The surface we are looking at belongs to a TetR family transcriptional regulator from Massilia. It is mostly helical and rich in acidic side chains, with small nonpolar patches between them, and the binder that covers it is a nanobody. Every structure and every shift in binding described here comes from computation, with nothing measured.

Here is the target: AAPRPLMGRFVQQSLLDAAEQLFVEQGVSRTTLQHIATAAGVTRGAIYWHFDDKGALFNAMMDRATLPFECALCVMEQANVSDPLHDVRDFMLEIFRVTEQEPGPRRVFEIASLKVEFVDELDAVRERRSQSQQEWMMHVEGRIRLGLESGQVRAGVNPRTIALGLWATMDGMIRNWMFEPKAFGLMETGMHVIDTLLDGIRARPIA

And here is the starting nanobody: EVQLVESGGGVVQPGGSLRLSCVASRIDVELTSMAWYRQTPGNQRDWLATIYDSGSTFYADSVKGRFTVSRDNAKNTVYLQMNSLRPEDTALYYCRDRDRGYWGQGTLVTVSS

Modelled complex:
């Protein structure tokens, strides 16, 4: 039977903690809800009360790990927008910082990047990833549009194309860093790459 | 299984307000990330707002300042308060369980003079 809401939150968090540990150790495909329930010290019935399947649990795990980015975005969006490209820069650097320096989010992003096989049973995971990319791109695209309107971004720039390029760059840098973290500093290298891309779209003074 | 039932749609004049409701069954909205989307014919569903299980809220730029997402955990219901409505807000509005991927059947909002 399902516990009261406060007890339900405690059990849910314990299940997510156990899942993160098992997913890192043996991958998503080889980990079952029963494995997670056993590791968390709860019954099979209890875990199925919280999550229909492994994909739902994975998505809850991802939501927990990405909350710092959403908080950082919220703070940046409340600020007076005088340099929208700087806003994009700071947001992307915060993603790199959290990934490199925050153990919880780092672990979850490692699982998402390296330990997930997209098969039919993980359709909800694929859909959440697609929606998260769309939401991220919408925020970045919006900032680039503000830069066009203010003249800070050079005329002719396609905001959606640039947002897609920035997403792909960020995603690729994180994946490569996860594969071999000692090969480069994610924040340091990321800053240089992002600054180069953003400098490439800034309006130039008339010669 | 999980069912999401939207209600509160209708016809409203420009500048008006509506409050949409999404009643959930088989899940606890307090423990679930929930979102609102809308769709016009022939287009993809557009994300509008998310409320995380933590209570944190986030909005698409097109609705920020006009729409507010909230929840009542005792009623297992998520709301979308829509103010300063415009003709371009006319759409079918959907509630979504972000964790499991379930959609409601939608509620129609028409903004016309």
């Amino acid at each position: 039977a399902a516990p009261r809401p406060l007890m339900g939150r405690f059990v849910q968090q314990s299940l997510l903690d156990a899942a993160e540990q098992l997913f890192v150790e043996q991958g998503v495909s080889r980990t079952t809800l029963q494995h997670i329930a056993t590791a968390a010290g709860v019954t099979r019935g209890a875990i199925y009360w919280h999550f229909d399947d492994k994909g739902a649990l994975f998505n809850a795990m991802m939501d927990r790990a990405t909350l710092p980015f959403e908080c950082a975005l919220c703070v940046m969006e409340q600020a007076n927008v005088s340099d929208p490209l700087h806003d994009v820069r700071d947001f992307m650097l915060e993603i790199f910082r959290v990934t490199e320096q925050e153990p919880g989010p780092r672990r979850v992003f490692e699982i998402a990047s390296l330990k997930v096989e997209f098969v039919d049973e993980l359709d909800a995971v694929r859909e959440r990833r697609s929606q998260s990319q769309q939401e991220w791109m919408m925020h970045v695209e919006g900032r680039i549009r503000l830069g066009l309107e203010s003249g800070q971004v050079r005329a002719g720039v396609n905001p959606r194309t640039i947002a897609l390029g920035l997403w792909a760059t960020m995603d690729g840098m994180i994946r490569n860093w996860m594969f071999e973290p000692k090969a480069f500093g994610l924040m340091e290298t990321g800053m240089h790459v992002i600054d180069t891309l953003l400098d490439g779209i800034r309006a130039r003074p008339i010669a | 299984e999980v069912q999401l039932v939207e209600s509160g749609g209708g016809v409203v004049q420009p500048g008006g307000s509506l409050r949409l409701s999404c009643v959930a069954s088989r899940i606890d909205v307090e423990l679930t990330s929930m979102a609102w989307y809308r769709q016009t014919p022939g287009n993809q569903r557009d994300w509008l707002a998310t409320i995380y299980d933590s209570g944190s809220t986030f909005y698409a730029d097109s609705v920020k300042g006009r729409f507010t997402v909230s929840r009542d955990n005792a009623k297992n219901t998520v709301y979308l308060q829509m103010n300063s409505l415009r003709p371009e807000d006319t759409a079918l509005y959907y509630c979504r369980d972000r964790d499991r991927g379930y959609w409601g059947q939608g509620t129609l909002v028409t903004v016309s003079s």

We number each chain sequentially. At the outset, CDR1 lies against target R9 and Q12, CDR2 follows the helix bearing target D63 and E70, and the CDR3 arginines reach target D52, D63, E127 and E135. Each mutant is compared with its parent, the best design so far.

We begin with L31F/D53T, a better predicted binder. In CDR1, the phenylalanine keeps leucine's contact with target R9 but loses G8 and a backbone hydrogen bond to Q12. In CDR2, threonine gives up aspartate's backbone hydrogen bond to target R9 and only grazes L67. The benefit may lie in new hydrogen bonds elsewhere, to target Q131 and E135. Both substitutions carry forward.

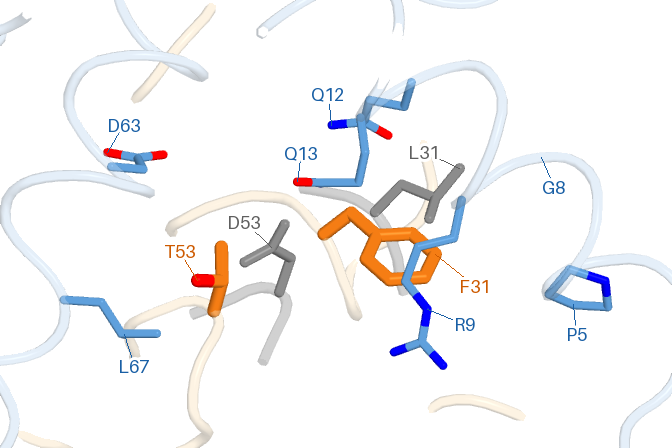
L31F/D53T near target R9, Q12 and L67, with old side chains gray, new ones orange and target residues blue. These views use one predicted model apiece and draw its polar contacts as dashes; the description keeps to bonds found in a majority of the models.

R96H/D99Y, in CDR3, is expected to enhance affinity. Binder position 96 trades a salt bridge with target E127 for a hydrogen bond to Q131. At 99, tyrosine removes a negative charge beside target D63 and spreads over A56, N59, A60 and D63, which plausibly suits this acidic helix. This becomes the parent.

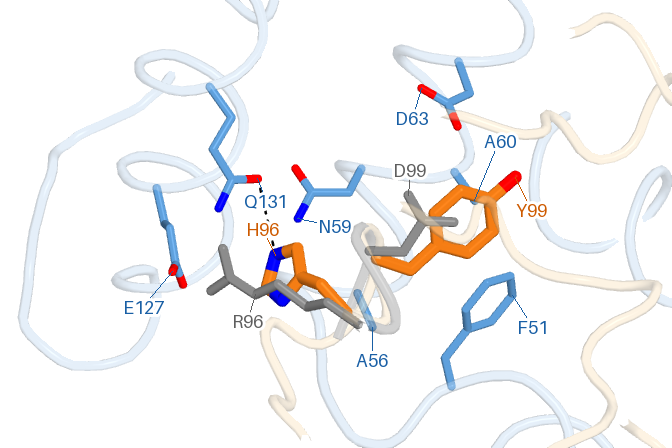
R96H/D99Y with target A56, N59, A60, D63, E127 and Q131.

R98Y makes a far poorer predicted binder. The parent's arginine bridges target D63 and E135, and with tyrosine the nanobody cannot be placed reliably. A neutral ring presumably cannot replace a positive charge between those carboxylates.

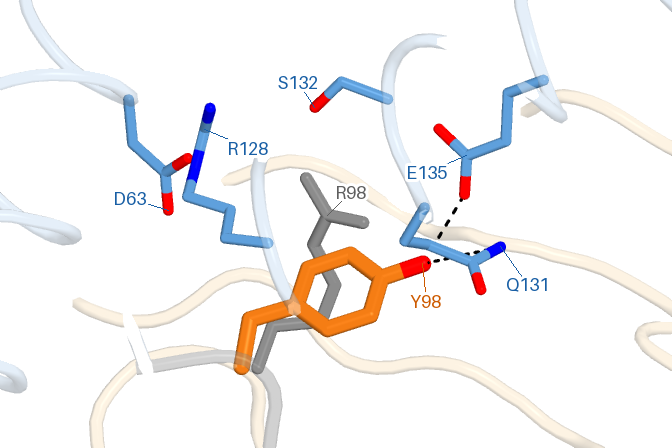
R98Y among target D63, R128 and E135.

With R100T/G101L, predicted affinity falls sharply. Binder R100 pairs with target D52 and hydrogen-bonds to the backbone of target H50, while binder G101 just brushes target E127. The mutant has no dependable modelled complex, so either the lost charge or the added bulk in CDR3 could be responsible.

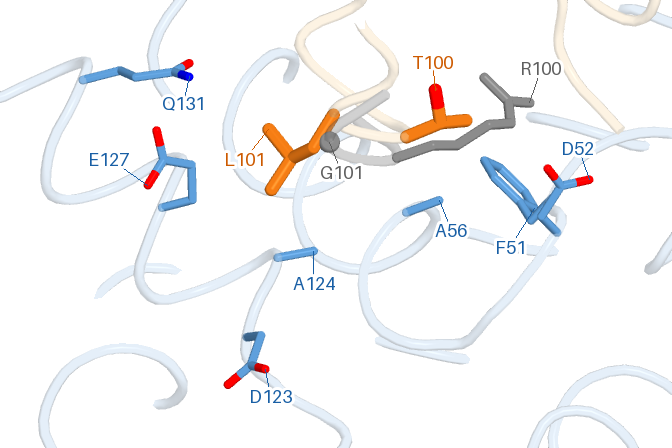
R100T/G101L with target D52, A56 and E127.

E30W/Y52D is expected to reduce affinity greatly. Binder position 30 exchanges its salt bridge with target R9 for contact with P5. At binder position 52, a ring resting against target D63 and E70 becomes an aspartate that hardly reaches target L67, and the whole nanobody shifts. Repulsion from the acidic helix may contribute.

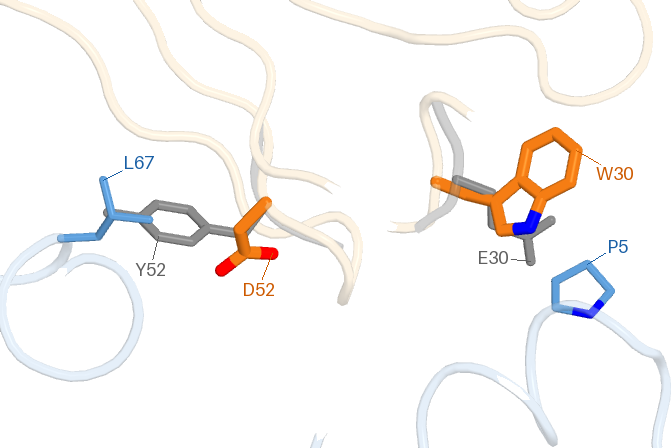
E30W/Y52D near target P5 and L67, with the old binder laid onto the new pose.

E30W/R100K is a much poorer predicted binder. It removes the glutamate paired with target R9 and changes the arginine holding target H50 and D52, leaving no trustworthy binding arrangement. Lysine keeps the charge without arginine's broad hydrogen-bonding group, but we cannot separate its effect from the tryptophan's.

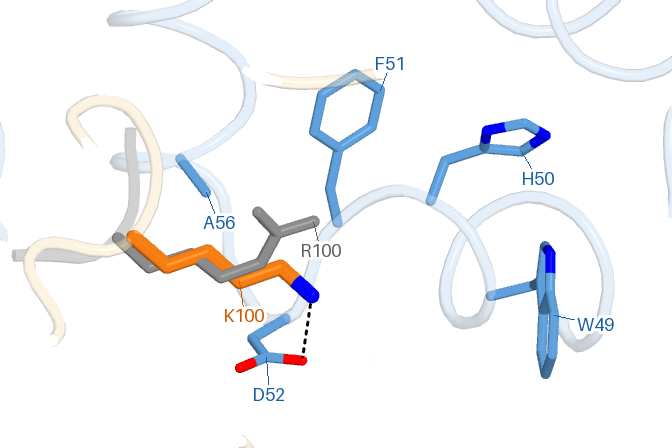
R100K beside target H50, D52 and A56.

For F31W/R100Y, computed binding is far weaker. In the parent, F31 nestles among target P5, G8, R9, Q12 and W49, and R100 pairs with target D52. Tryptophan may crowd its site and tyrosine cannot supply the salt bridge, though there is no reliable structure to check either idea.

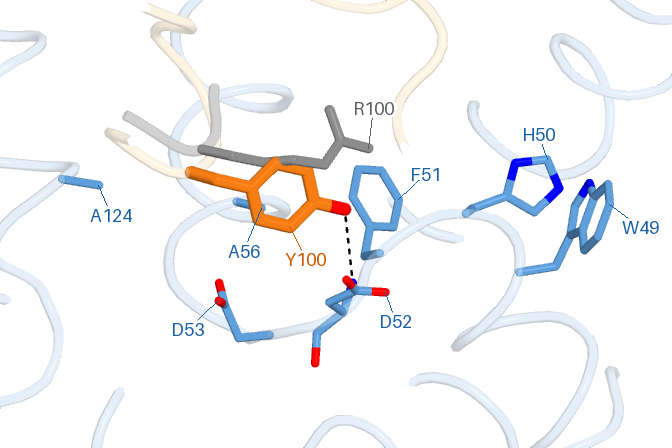
R100Y with target H50, F51 and D52.

F58Y/Y99I gives a poorer predicted binder. The CDR2 ring at 58 keeps target L73 but exchanges E70 for E77. Isoleucine at 99 retains target A56, N59 and A60 while losing D63, perhaps because it lacks tyrosine's reach.

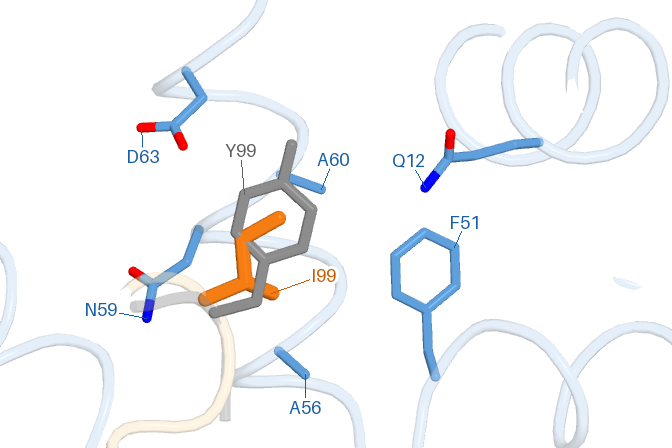
Y99I against target A56, N59, A60 and D63.

The reversion Y99D is expected to reduce affinity. The backbone hydrogen bond to target N59 survives, but packing against A56 and A60 goes, and a negative charge returns beside target D63. Binder F31 also loses contacts. Since this substitution stands alone, we learn that tyrosine itself is favored over aspartate here.

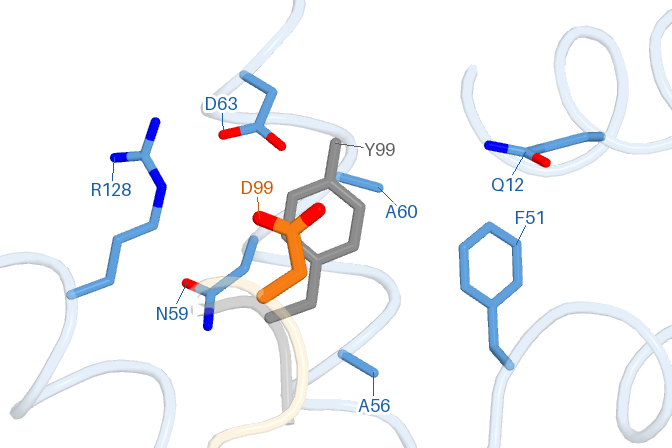
Y99D alongside target A56, N59, A60 and D63.

R98V/Y102I brings a large drop in predicted affinity. Valine touches target R128 and makes a backbone hydrogen bond to N59, but cannot bridge D63 and E135. Isoleucine loses tyrosine's hydrogen bond to target D52, and the nanobody moves. Nonpolar side chains seem ill suited to these acidic partners.

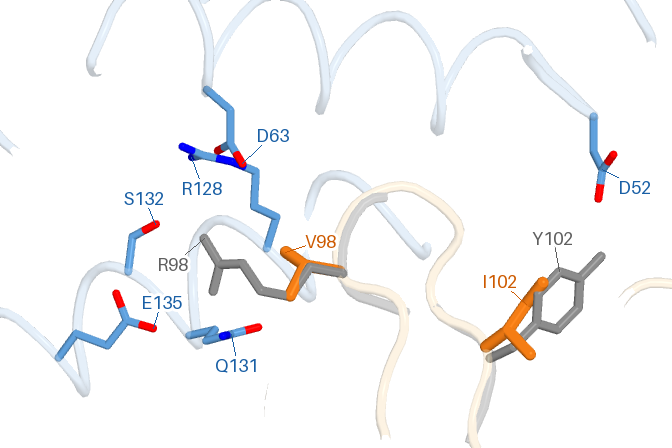
R98V/Y102I with target D52, D63, R128 and E135.

Y52I/Y102D comes out as a far poorer predicted binder. Isoleucine keeps the tyrosine's contact with target D63 but loses E70. Aspartate at 102 finds no lasting partner, possibly because target D52, formerly hydrogen-bonded to this position, now repels it.

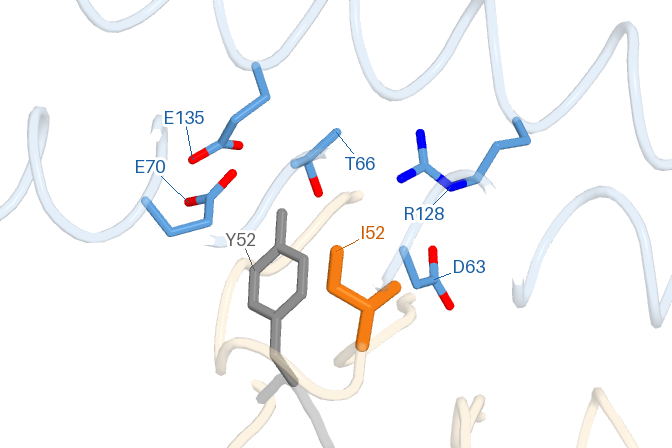
Y52I near target D63, E70 and E135.

T50E/Y52H leaves predicted binding about the same. Binder T50 only skims target E135, and glutamate puts a like charge near target D63 and E70. Histidine loses tyrosine's contact with target E70 but touches L67 and hydrogen-bonds to D63, which may compensate. Binder E30 and R98 lose their salt bridges to target R9 and D63, so the contacts do not fully explain the tie. The parent stays.

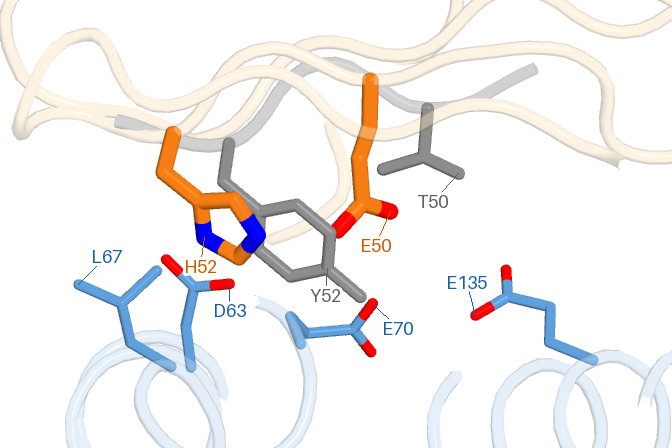
T50E/Y52H among target D63, L67, E70 and E135.

The reversion F31L yields a better predicted binder. Leucine keeps target G8, R9 and the backbone hydrogen bond to Q12, while giving up P5 and W49. Elsewhere, binder E30 loses its salt bridge, but binder R26 gains one with target D52, and binder Y52 hydrogen-bonds to target E135. Perhaps the smaller side chain lets the loops settle differently. We take this as the parent.

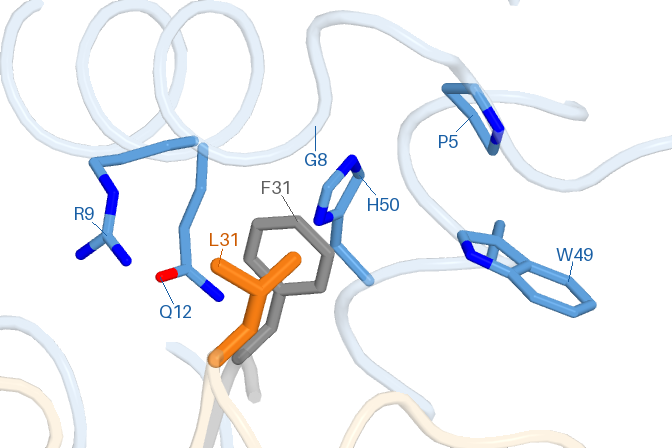
F31L with target P5, G8, R9, Q12 and W49.

S54L, in CDR2, lowers expected affinity. Serine's hydrogen bond to target E70 gives way to nonpolar contact with L67. Leucine may be too bulky or too greasy beside that glutamate.

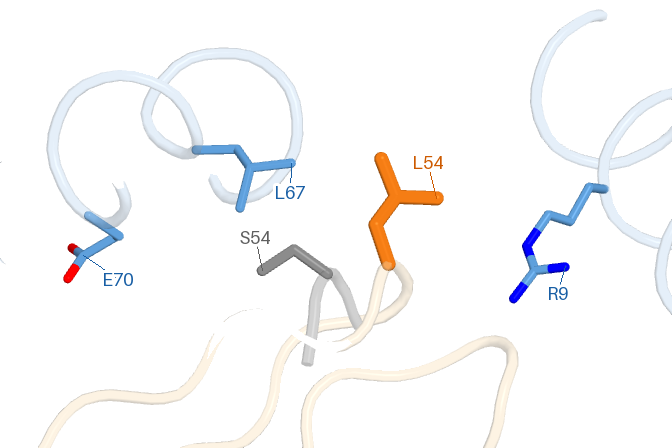
S54L beside target L67 and E70.

L31Q/F58I is predicted to bind much more poorly. Glutamine loses leucine's hold on target G8 and R9 and scarcely meets Q12. Isoleucine makes no stable contact where phenylalanine covered target E70, L73, C74 and H139. Lost packing at both sites is the likely cost.

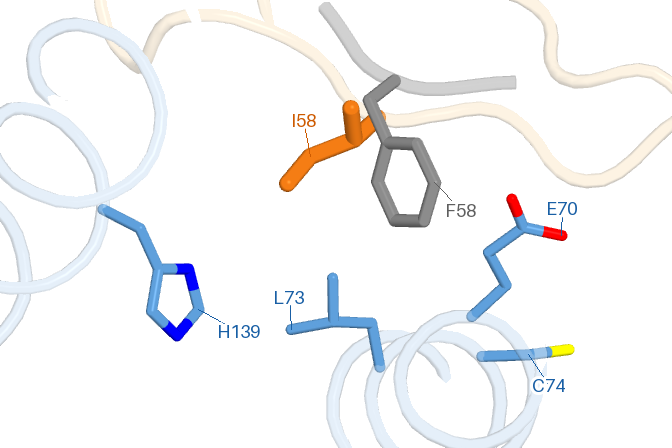
F58I with target E70, L73, C74 and H139.

With S54T/F58L, expected affinity is essentially unchanged, and we keep the parent. Threonine swaps the hydrogen bond to target E70 for contact with L67, so losing that bond is probably not the whole explanation for S54L. Leucine at 58 loses target E70 and H139 but holds L73 and C74, which may be enough.

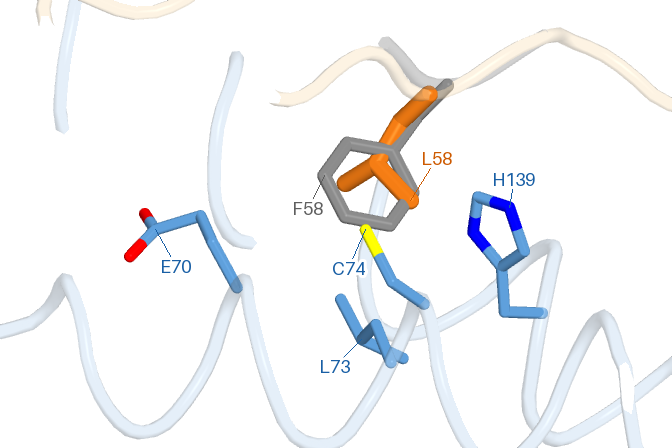
F58L against target E70, L73, C74 and H139.

The best design overall is therefore D53T/R96H/D99Y, with position 31 back at leucine. It is a far better predicted binder than the start, and its interface is modelled with confidence.

Here is its sequence: EVQLVESGGGVVQPGGSLRLSCVASRIDVELTSMAWYRQTPGNQRDWLATIYTSGSTFYADSVKGRFTVSRDNAKNTVYLQMNSLRPEDTALYYCHDRYRGYWGQGTLVTVSS

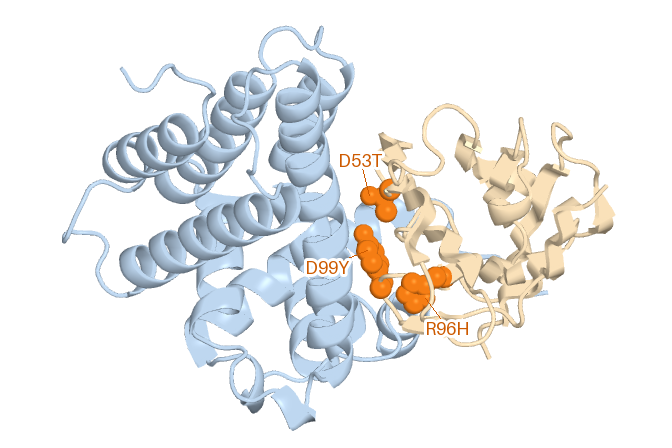
The whole final complex, with the target pale blue, the binder pale orange and the side chains of D53T/R96H/D99Y as orange spheres.

So what does this target want? The predictions favor a CDR3 that complements its acids: arginine at 98 between target D63 and E135, and tyrosine at 99 across target N59, A60 and D63. Paired substitutions also point to arginine at 100 and tyrosine at 102, both facing target D52. Binder T53 and H96 belong to the best design, though neither is tested alone.

Around that core, the predictions favor leucine at 31 against target G8 and R9, a hydrogen-bonding ring at binder position 52, a small polar side chain at 54, and phenylalanine or perhaps leucine at 58 over target L73 and C74. They argue against removing binder R98 or R100, returning aspartate to 99, or adding bulky side chains at 31 or 54.